Substitutions in an antibody Fv modelled against a helix-turn-helix regulator

An arginine at the start of a helix, with a tyrosine one turn further on, marks the site on the target, a helix-turn-helix transcriptional regulator from Roseobacteraceae. Every structure and binding outcome described here is computed, not measured.

Target sequence: MSTKLFWKDTPPRGKLLRPQDVVERTGLSRSQIYQMIAEERFPPFVKLSTRASALPETWLDRFIELQAERSMNSL

Starting Fv: VH: QVKLQQSGAEFVKAGASVKLSCKTSGYPFTKLQMHWVKQSPGQGLEWIGEINPRNGYTNYNQKFKGKATLTVDKSSSTAYMHLNSLTSEDSAVYYCTSQHDNDISWGQGTTVTVSS VL: DIELTQSPLSLPVSLGDQASISCTSSQSIGDDEFWNDLHWYLQKPGQSPKLLIYTISNRYSGVPDRFSGSGSGTDFTLKISRVEAADLGIYFCSQHGGLSITFGGGTKLEIK

Computed backbone of the complex, before any changes:
């Protein structure tokens, strides 16, 4: 399974996490997350409305899993 | 309530460097996002950059890359800004700010005066 | 970067007047409240800026309800329904985008 743009192959399930929840869970800042999305290194938020976005919980869970795997595989 | 206490006024000669400090209290330092802002007479407010105290990630306004360096000390809950190669154009009041959620707080400001 | 233009630069008023301050951005703001926000600050003489309105229209804690913010797209407004002496100073709008923060040039609210 490819890790590039993994969210295309990850069903969007679970809670819809607000950006503040994502910051709290990852410890990444707003600007870090924004930059990573622009560089396609973080899953994009989905729009809930004109002025609200959220991240599917499964996409965040998968991102965290992949970061842990990369850390364990780098020597 | 987050409280931000900035270091005292700096009177320095052109070509020197200065390190400003911003001590925080009232909220966990590693959950804050820290910013620095310059206020010059007649120039208004300019954002310098930001630092995430949890992991040291920095992001700078392009204008201030090479001029300003942001660091933190988690053990003292203090953010720092180092300004190098000072000129008269660097004479200003410098603010630190903190943000968590929708709560934004500003320090009292530090005046830097650069003499030729 | 998004440029913010404030109007007027100076706004002389009498106490009790209604005041209106404009902030216009070079690009649309408010696609997403978290990623692109517009805030309003008041800086009184000798003080640091203080947050008044966050995310276009939300009053910060302790801010009287005579302050209101509105707008969308590129046009934003701060209104003060009845100006008091404590309201005098310089008002800034600020845009907090994903990678940068910019400020309007300021509007000085002063007595006629």
């Amino acid at each position: 399974m490819s890790t590039k743009l993994f969210w295309k192959d990850t069903p969007p399930r679970g809670k819809l996490l607000r950006p503040q929840d994502v910051v709290e869970r990852t410890g990444l800042s707003r600007s870090q997350i924004y930059q990573m999305i622009a560089e396609e290194r973080f899953p994009p938020f989905v729009k809930l409305s004109t002025r609200a976005s959220a991240l599917p919980e499964t996409w965040l869970d998968r991102f965290i899993e992949l970061q842990a795997e990369r850390s364990m595989n780098s020597l | 309530q987050v409280k931000l206490q900035q270091s005292g006024a700096e009177f320095v000669k052109a070509g020197a460097s200065v390190k400003l400090s911003c001590k925080t209290s009232g909220y966990p330092f590693t959950k804050l996002q820290m910013h620095w802002v310059k206020q010059s007479p007649g120039q208004g407010l300019e954002w310098i950059g930001e630092i995430n105290p949890r992991n040291g990630y920095t992001n700078y306004n392009q204008k201030f890359k090479g001029k300003a360096t942001l660091t933190v000390d988690k053990s003292s809950s203090t953010a720092y800004m180092h300004l190098n190669s000072l000129t008269s154009e660097d004479s200003a009041v410098y603010y630190c700010t903190s943000q968590h959620d929708n709560d934004i707080s500003w320090g009292q400001g530090t005046t830097v005066t650069v003499s030729s | 970067d998004i440029e913010l233009t404030q109007s007027p630069l100076s706004l002389p008023v009498s106490l009790g007047d209604q005041a209106s301050i404009s902030c216009t951005s070079s690009q649309s703001i408010g696609d997403d409240e978290f990623w692109n926000d517009l805030h309003w600050y008041l800086q009184k003489p000798g003080q640091s800026p203080k947050l008044l309105i966050y995310t276009i229209s939300n009053r910060y804690s302790g801010v009287p309800d005579r302050f209101s913010g509105s707008g969308s797209g590129t046009d934003f407004t701060l209104k003060i329904s009845r100006v008091e002496a404590a309201d005098l100073g310089i008002y800034f709008c600020s845009q907090h985008g994903g990678l940068s923060i910019t400020f309007g040039g300021g509007t000085k609210l002063e007595i006629k």

Heavy- and light-chain residues carry the prefixes H: and L:, and target residues carry none; numbering runs sequentially along each chain. Initially, CDR-L1 and CDR-L3 surround R30 and Y34, while CDR-H2 lies along G27 to Q35. Each mutant is compared with the parent, the best design so far.

(1) The binder is changed by H:D101->Y, L:H96->N and L:G98->P, and predicted binding is enhanced. H:Y101 rests against Q20 and hydrogen-bonds to its backbone, where aspartate only grazed it. L:P98 turns a marginal contact with Y34 into ring-against-ring packing, and L:N96 keeps the backbone bond to R30. Added buried surface may explain the gain, though no substitution is isolated. This mutant becomes the parent.

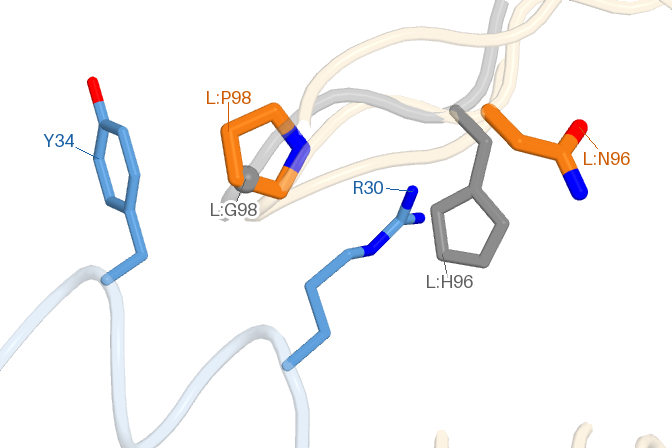
L:G98->P and L:H96->N near R30 and Y34, with old side chains gray, new ones orange and target residues blue. In every panel, a dashed line is a polar contact in that particular model; the description keeps to bonds found in a majority of the models.

(2) For L:I56->L, the predicted effect on binding is essentially null. Both isomers merely brush R51 from CDR-L2, so branching probably matters little here. L:E33 loses its backbone bond to R51 without evident cost. The parent is kept.

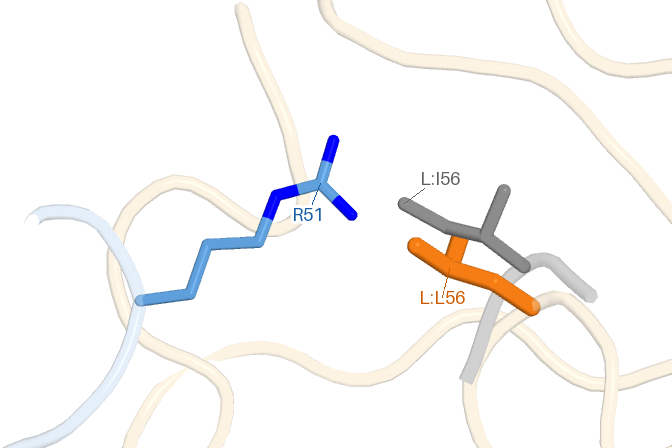
L:I56->L beside R51.

(3) Once L:L99->Y is introduced, the Fv becomes a weaker predicted binder. Leucine in CDR-L3 sits against S31 and Y34, whereas tyrosine finds no stable contact, and CDR-L1 loses backbone bonds to K47 and R51. The larger ring apparently fits poorly against this helix. Leucine stays.

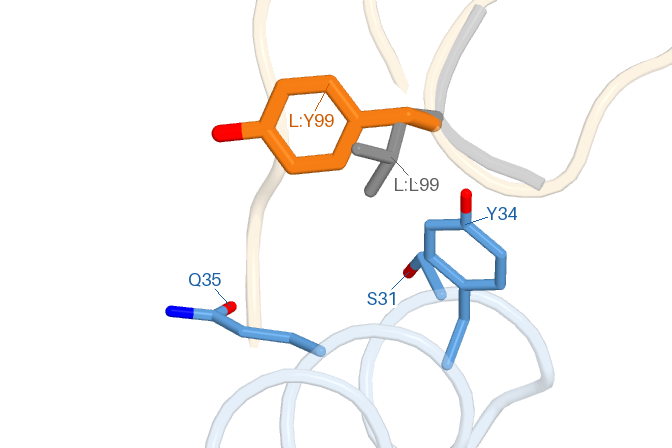
L:L99->Y near S31, Y34 and Q35.

(4) Together, L:E33->Y, L:D37->Y and L:P98->K make the Fv bind far worse in the prediction. No reliable complex emerges. In the parent, L:E33 forms a salt bridge with R18, which tyrosine cannot, L:P98 meets Y34, and L:D37 has no lasting contact. Blame cannot be divided, and none is kept.

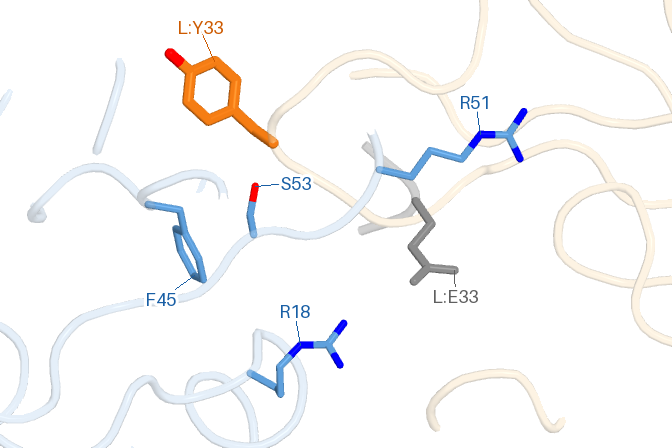
L:E33->Y overlaid on the parent's pose, near R18, F45, R51 and S53.

(5) L:D32->Y and L:P98->S bring a large predicted impairment. The mutant cannot be placed with confidence. Aspartate hydrogen-bonded to strand residue S53, where tyrosine may be too bulky, and serine offers Y34 less nonpolar surface than proline. Either could matter; both are discarded.

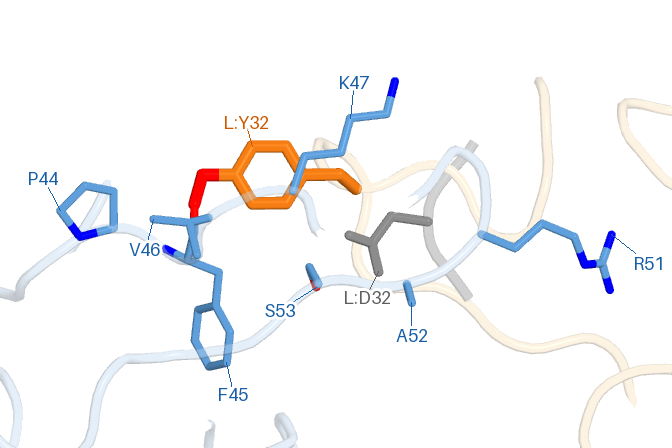
L:D32->Y near F45, K47, R51 and S53.

(6) The computed effect of H:N52->E, H:N55->A and L:E33->D is strongly unfavorable. The binding mode becomes uncertain. H:N52 bonded to Q32 and the G27 backbone, and glutamate lacks its amide donor. H:N55 was peripheral, while a shorter acid at L:33 might not reach R18. These remain conjectures, and the parent stands.

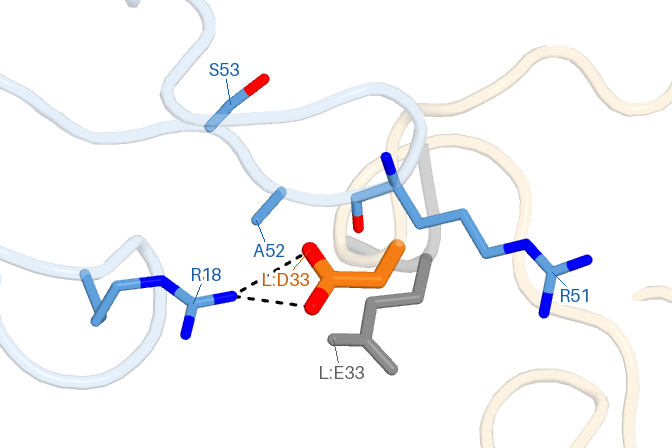
L:E33->D near R18, R51 and S53.

(7) With L:F34->D, L:G97->E and L:P98->T, the Fv is expected to be a much weaker binder. No dependable pose is found. L:F34 lay against P19, V23 and R30, a largely nonpolar setting that should disfavor a carboxylate. The glycine that bonds to R30 through its backbone and the proline against Y34 are replaced too, so the cause is unresolved. None is retained.

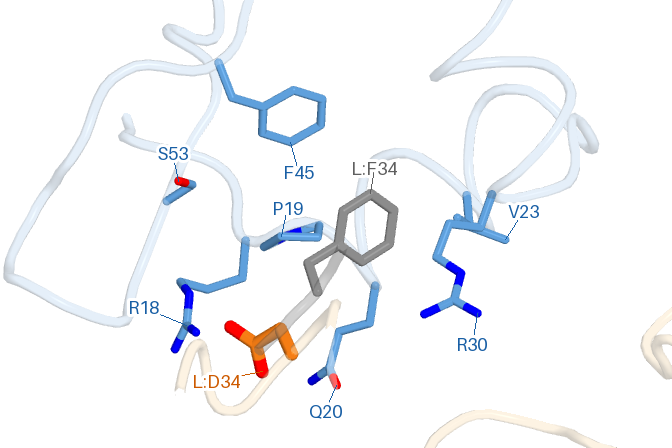
L:F34->D overlaid on the parent's pose, near P19, V23 and R30.

(8) H:Y57->L makes the Fv bind far worse, as modelled. Tyrosine lies against Q32, and with leucine the complex is no longer well defined. This single substitution suggests that Q32 needs a broad, flat partner, although the hydroxyl may also contribute. Tyrosine stays.

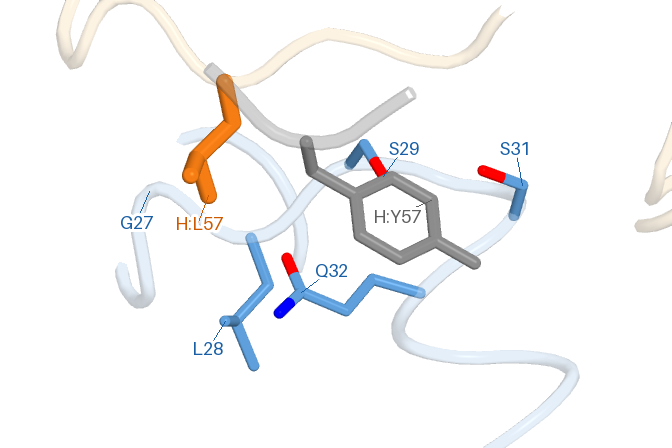
H:Y57->L near S29, S31 and Q32.

(9) The binder receives H:N55->I, L:D32->E and L:G97->E, and a severe loss of predicted binding follows. Its placement is unresolved. Lengthening L:D32 could disturb the S53 bond, and a side chain at L:97 could distort the backbone facing R30; H:N55 had only glancing contacts. The parent is unchanged.

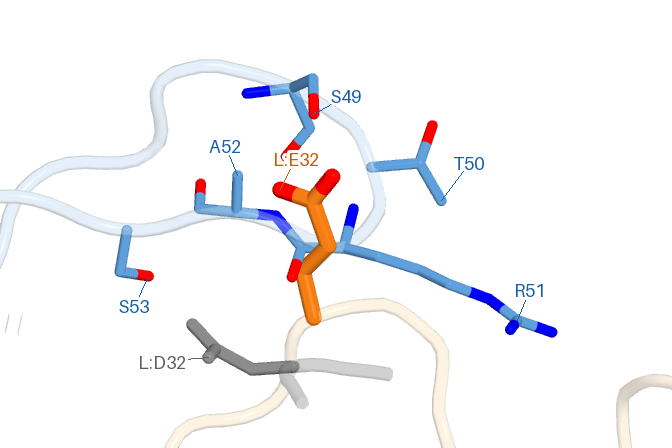
L:D32->E overlaid on the parent's pose, near R51, A52 and S53.

(10) The predicted effect of L:F34->L is favorable. Leucine keeps P19 but exchanges V23 and R30 for F45 and S53. L:W35 gains contact with P19 and a backbone bond to R30, and H:H100 bonds to E24, although CDR-L1 loses bonds to K47, R51 and S53. The smaller hydrophobic residue plausibly lets the neighboring tryptophan settle better. This mutant becomes the parent.

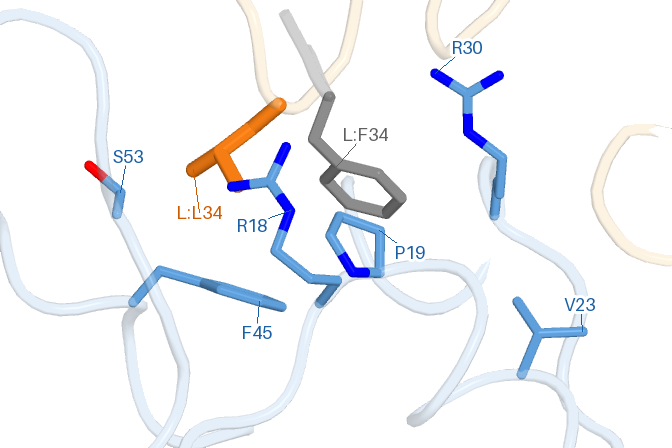
L:F34->L near P19, R30, F45 and S53.

(11) Once H:E50->L, H:Y101->R and L:L34->I are introduced, the Fv is a far weaker predicted binder. The pose shifts. H:L50 cannot make glutamate's hydrogen bond to S31, and L:I34 loses leucine's hydrophobic contacts. H:R101 gives up Q20 and forms a salt bridge with E24, but H:K31 and H:H100 lose their bonds to that residue. The new ion pair evidently does not compensate, and all are dropped.

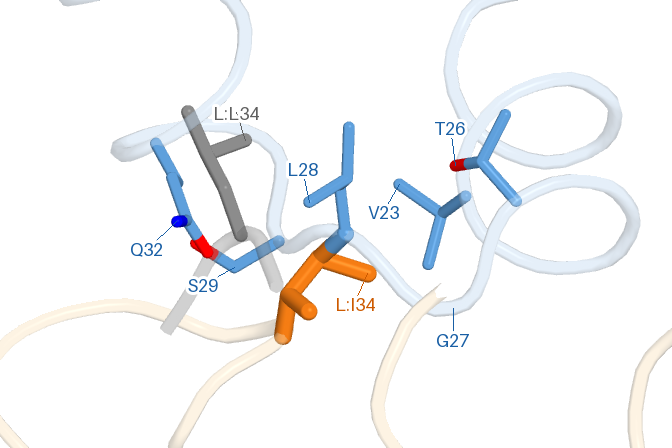
L:L34->I with the parent overlaid on the mutant's pose, near V23, G27, S29 and Q32.

(12) H:R54->G leaves the Fv binding about the same in the model. The arginine's contact with G27 disappears, while H:Q33 and H:N52 gain hydrogen bonds to S29, and H:N55 to Q32. The long, charged side chain seems dispensable, perhaps because its neighbors compensate. The parent is kept.

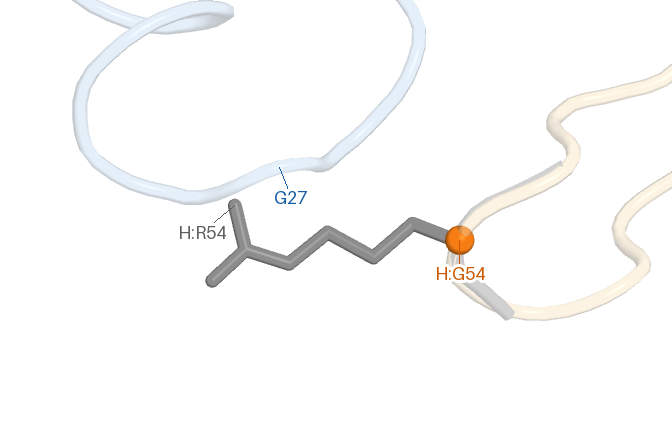
H:R54->G beside G27.

(13) The binder is changed by H:Q33->N, L:E33->L and L:N96->L, with a large predicted impairment. L:33 loses contact with R51, and H:H100 its bond to E24, although H:N52 gains one to Q32. H:33 and L:96 stay at the fringes of S29 and R30, respectively. These modest differences do not explain so large a decline. None is carried forward.

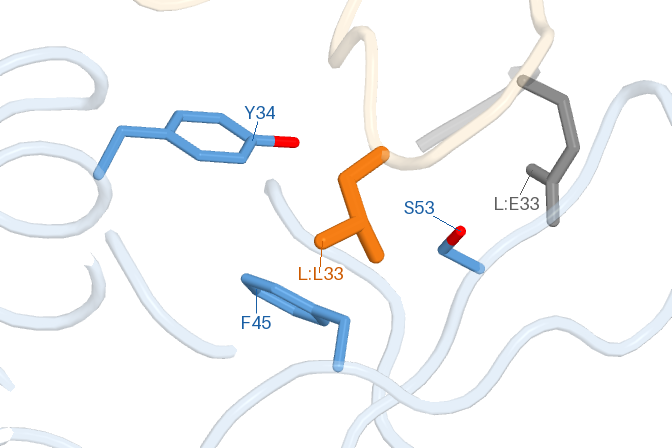
L:E33->L with the parent overlaid on the mutant's pose, near Y34, F45 and S53.

(14) For L:P98->I, the computed effect is strongly unfavorable. Isoleucine keeps Y34 and adds R30, and L:N96 and L:G97 gain backbone bonds to R30. However, L:W35 comes away from I33, Y34 and I37. Proline may hold CDR-L3 in a shape that leaves room for the tryptophan, whose burial seems worth more than the added bonds. Proline stays.

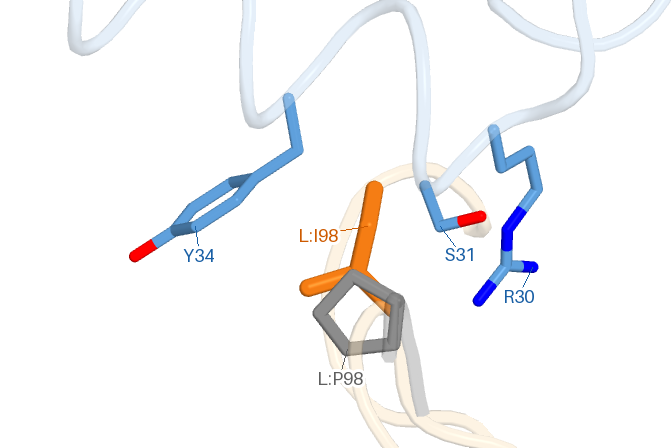
L:P98->I near R30, S31 and Y34.

(15) With H:E50->L, L:D31->S and L:G97->L, the Fv becomes a much weaker predicted binder. No trustworthy arrangement is obtained. Leucine again removes the group that bonds to S31, and L:97 gains bulk near R30, whereas L:D31 had no persistent contact. The first two effects are plausible causes, but neither is isolated. The parent stands.

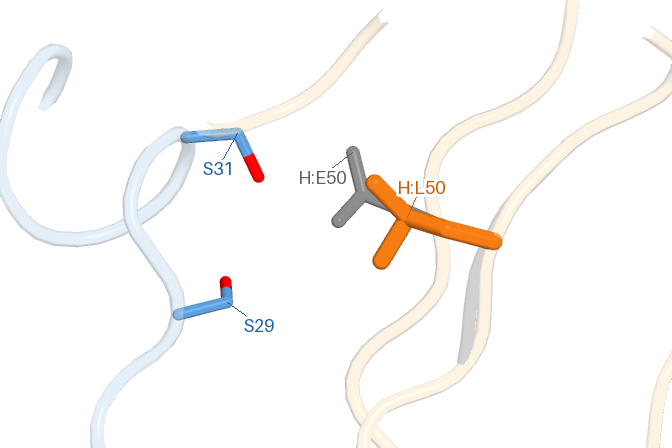
H:E50->L overlaid on the parent's pose, near S29 and S31.

(16) H:R54->P and L:E33->S are predicted to make the Fv bind better. Proline keeps the contact with G27, while serine relinquishes R51 and only skims R18. H:K31 gains a bond to the E24 backbone, and H:N52 engages S29 and Q32. Proline may stiffen CDR-H2 in a useful shape, but the serine's share is unknown. This mutant becomes the parent.

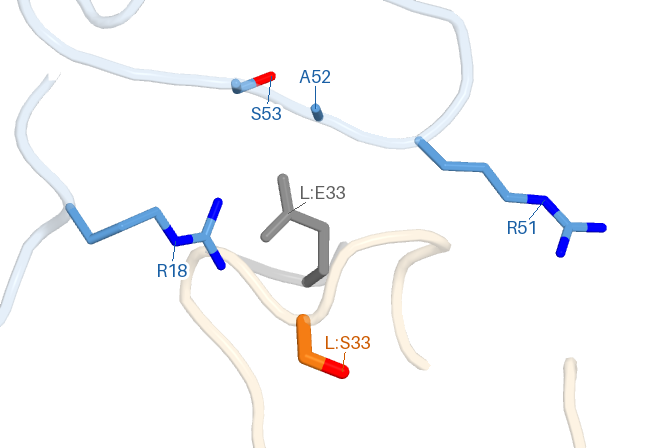
L:E33->S near R18, R51 and S53.

(17) L:S33->R has little net effect on predicted binding. Arginine, like serine, hardly reaches R18, and L:G97 loses its backbone bond to R30. The side chain probably faces solvent, which would explain tolerance of a positive charge near target arginines. Serine stays.

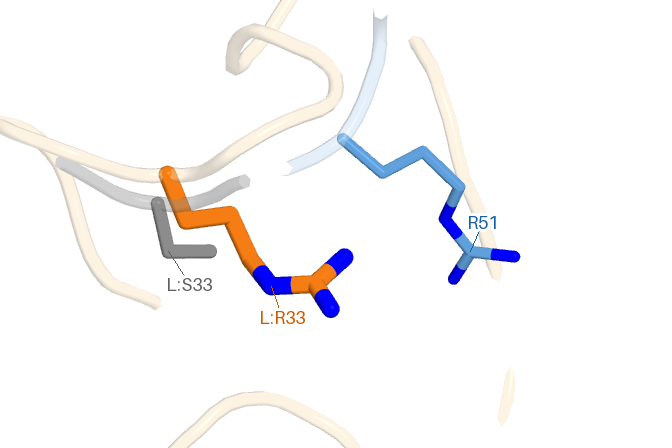
L:S33->R beside R51.

Mutant 16 is the best overall, carrying H:R54->P, H:D101->Y, L:E33->S, L:F34->L, L:H96->N and L:G98->P. It is predicted to bind far better than the starting Fv, with moderate confidence in the modelled interface.

Final Fv: VH: QVKLQQSGAEFVKAGASVKLSCKTSGYPFTKLQMHWVKQSPGQGLEWIGEINPPNGYTNYNQKFKGKATLTVDKSSSTAYMHLNSLTSEDSAVYYCTSQHYNDISWGQGTTVTVSS VL: DIELTQSPLSLPVSLGDQASISCTSSQSIGDDSLWNDLHWYLQKPGQSPKLLIYTISNRYSGVPDRFSGSGSGTDFTLKISRVEAADLGIYFCSQNGPLSITFGGGTKLEIK

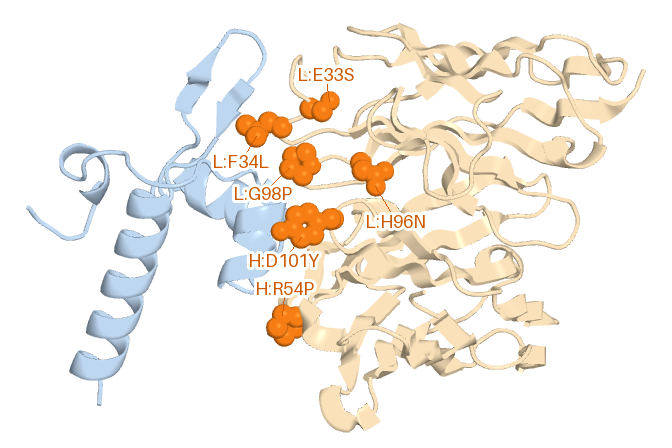
The final complex, with the target pale blue, the binder pale orange and side chains differing from the start as orange spheres.

The predictions favor a hydrophobic core around R30 and Y34. L:W35, never itself substituted, lies among P19, R30, I33, Y34, I37 and F45. Beside it, L:34 does best as leucine, while Y34 is best met by proline at L:98 and leucine at L:99. Q32 favors tyrosine at H:57.

Polar contacts surround this core: L:D32 with R18 and S53, the L:G97 backbone with R30, H:E50 with S31, H:N52 with G27 and Q32, and H:K31, H:H100 and H:Y101 with the helix bearing Q20 and E24. Support for these is less direct, since they were changed only in combination or not at all. H:54, L:33 and L:56 tolerate some variation.

The clearest things to avoid, on these predictions, are larger side chains in place of L:P98 or L:L99, loss of the H:57 ring, and gaining hydrogen bonds at the expense of the tryptophan's nonpolar contacts.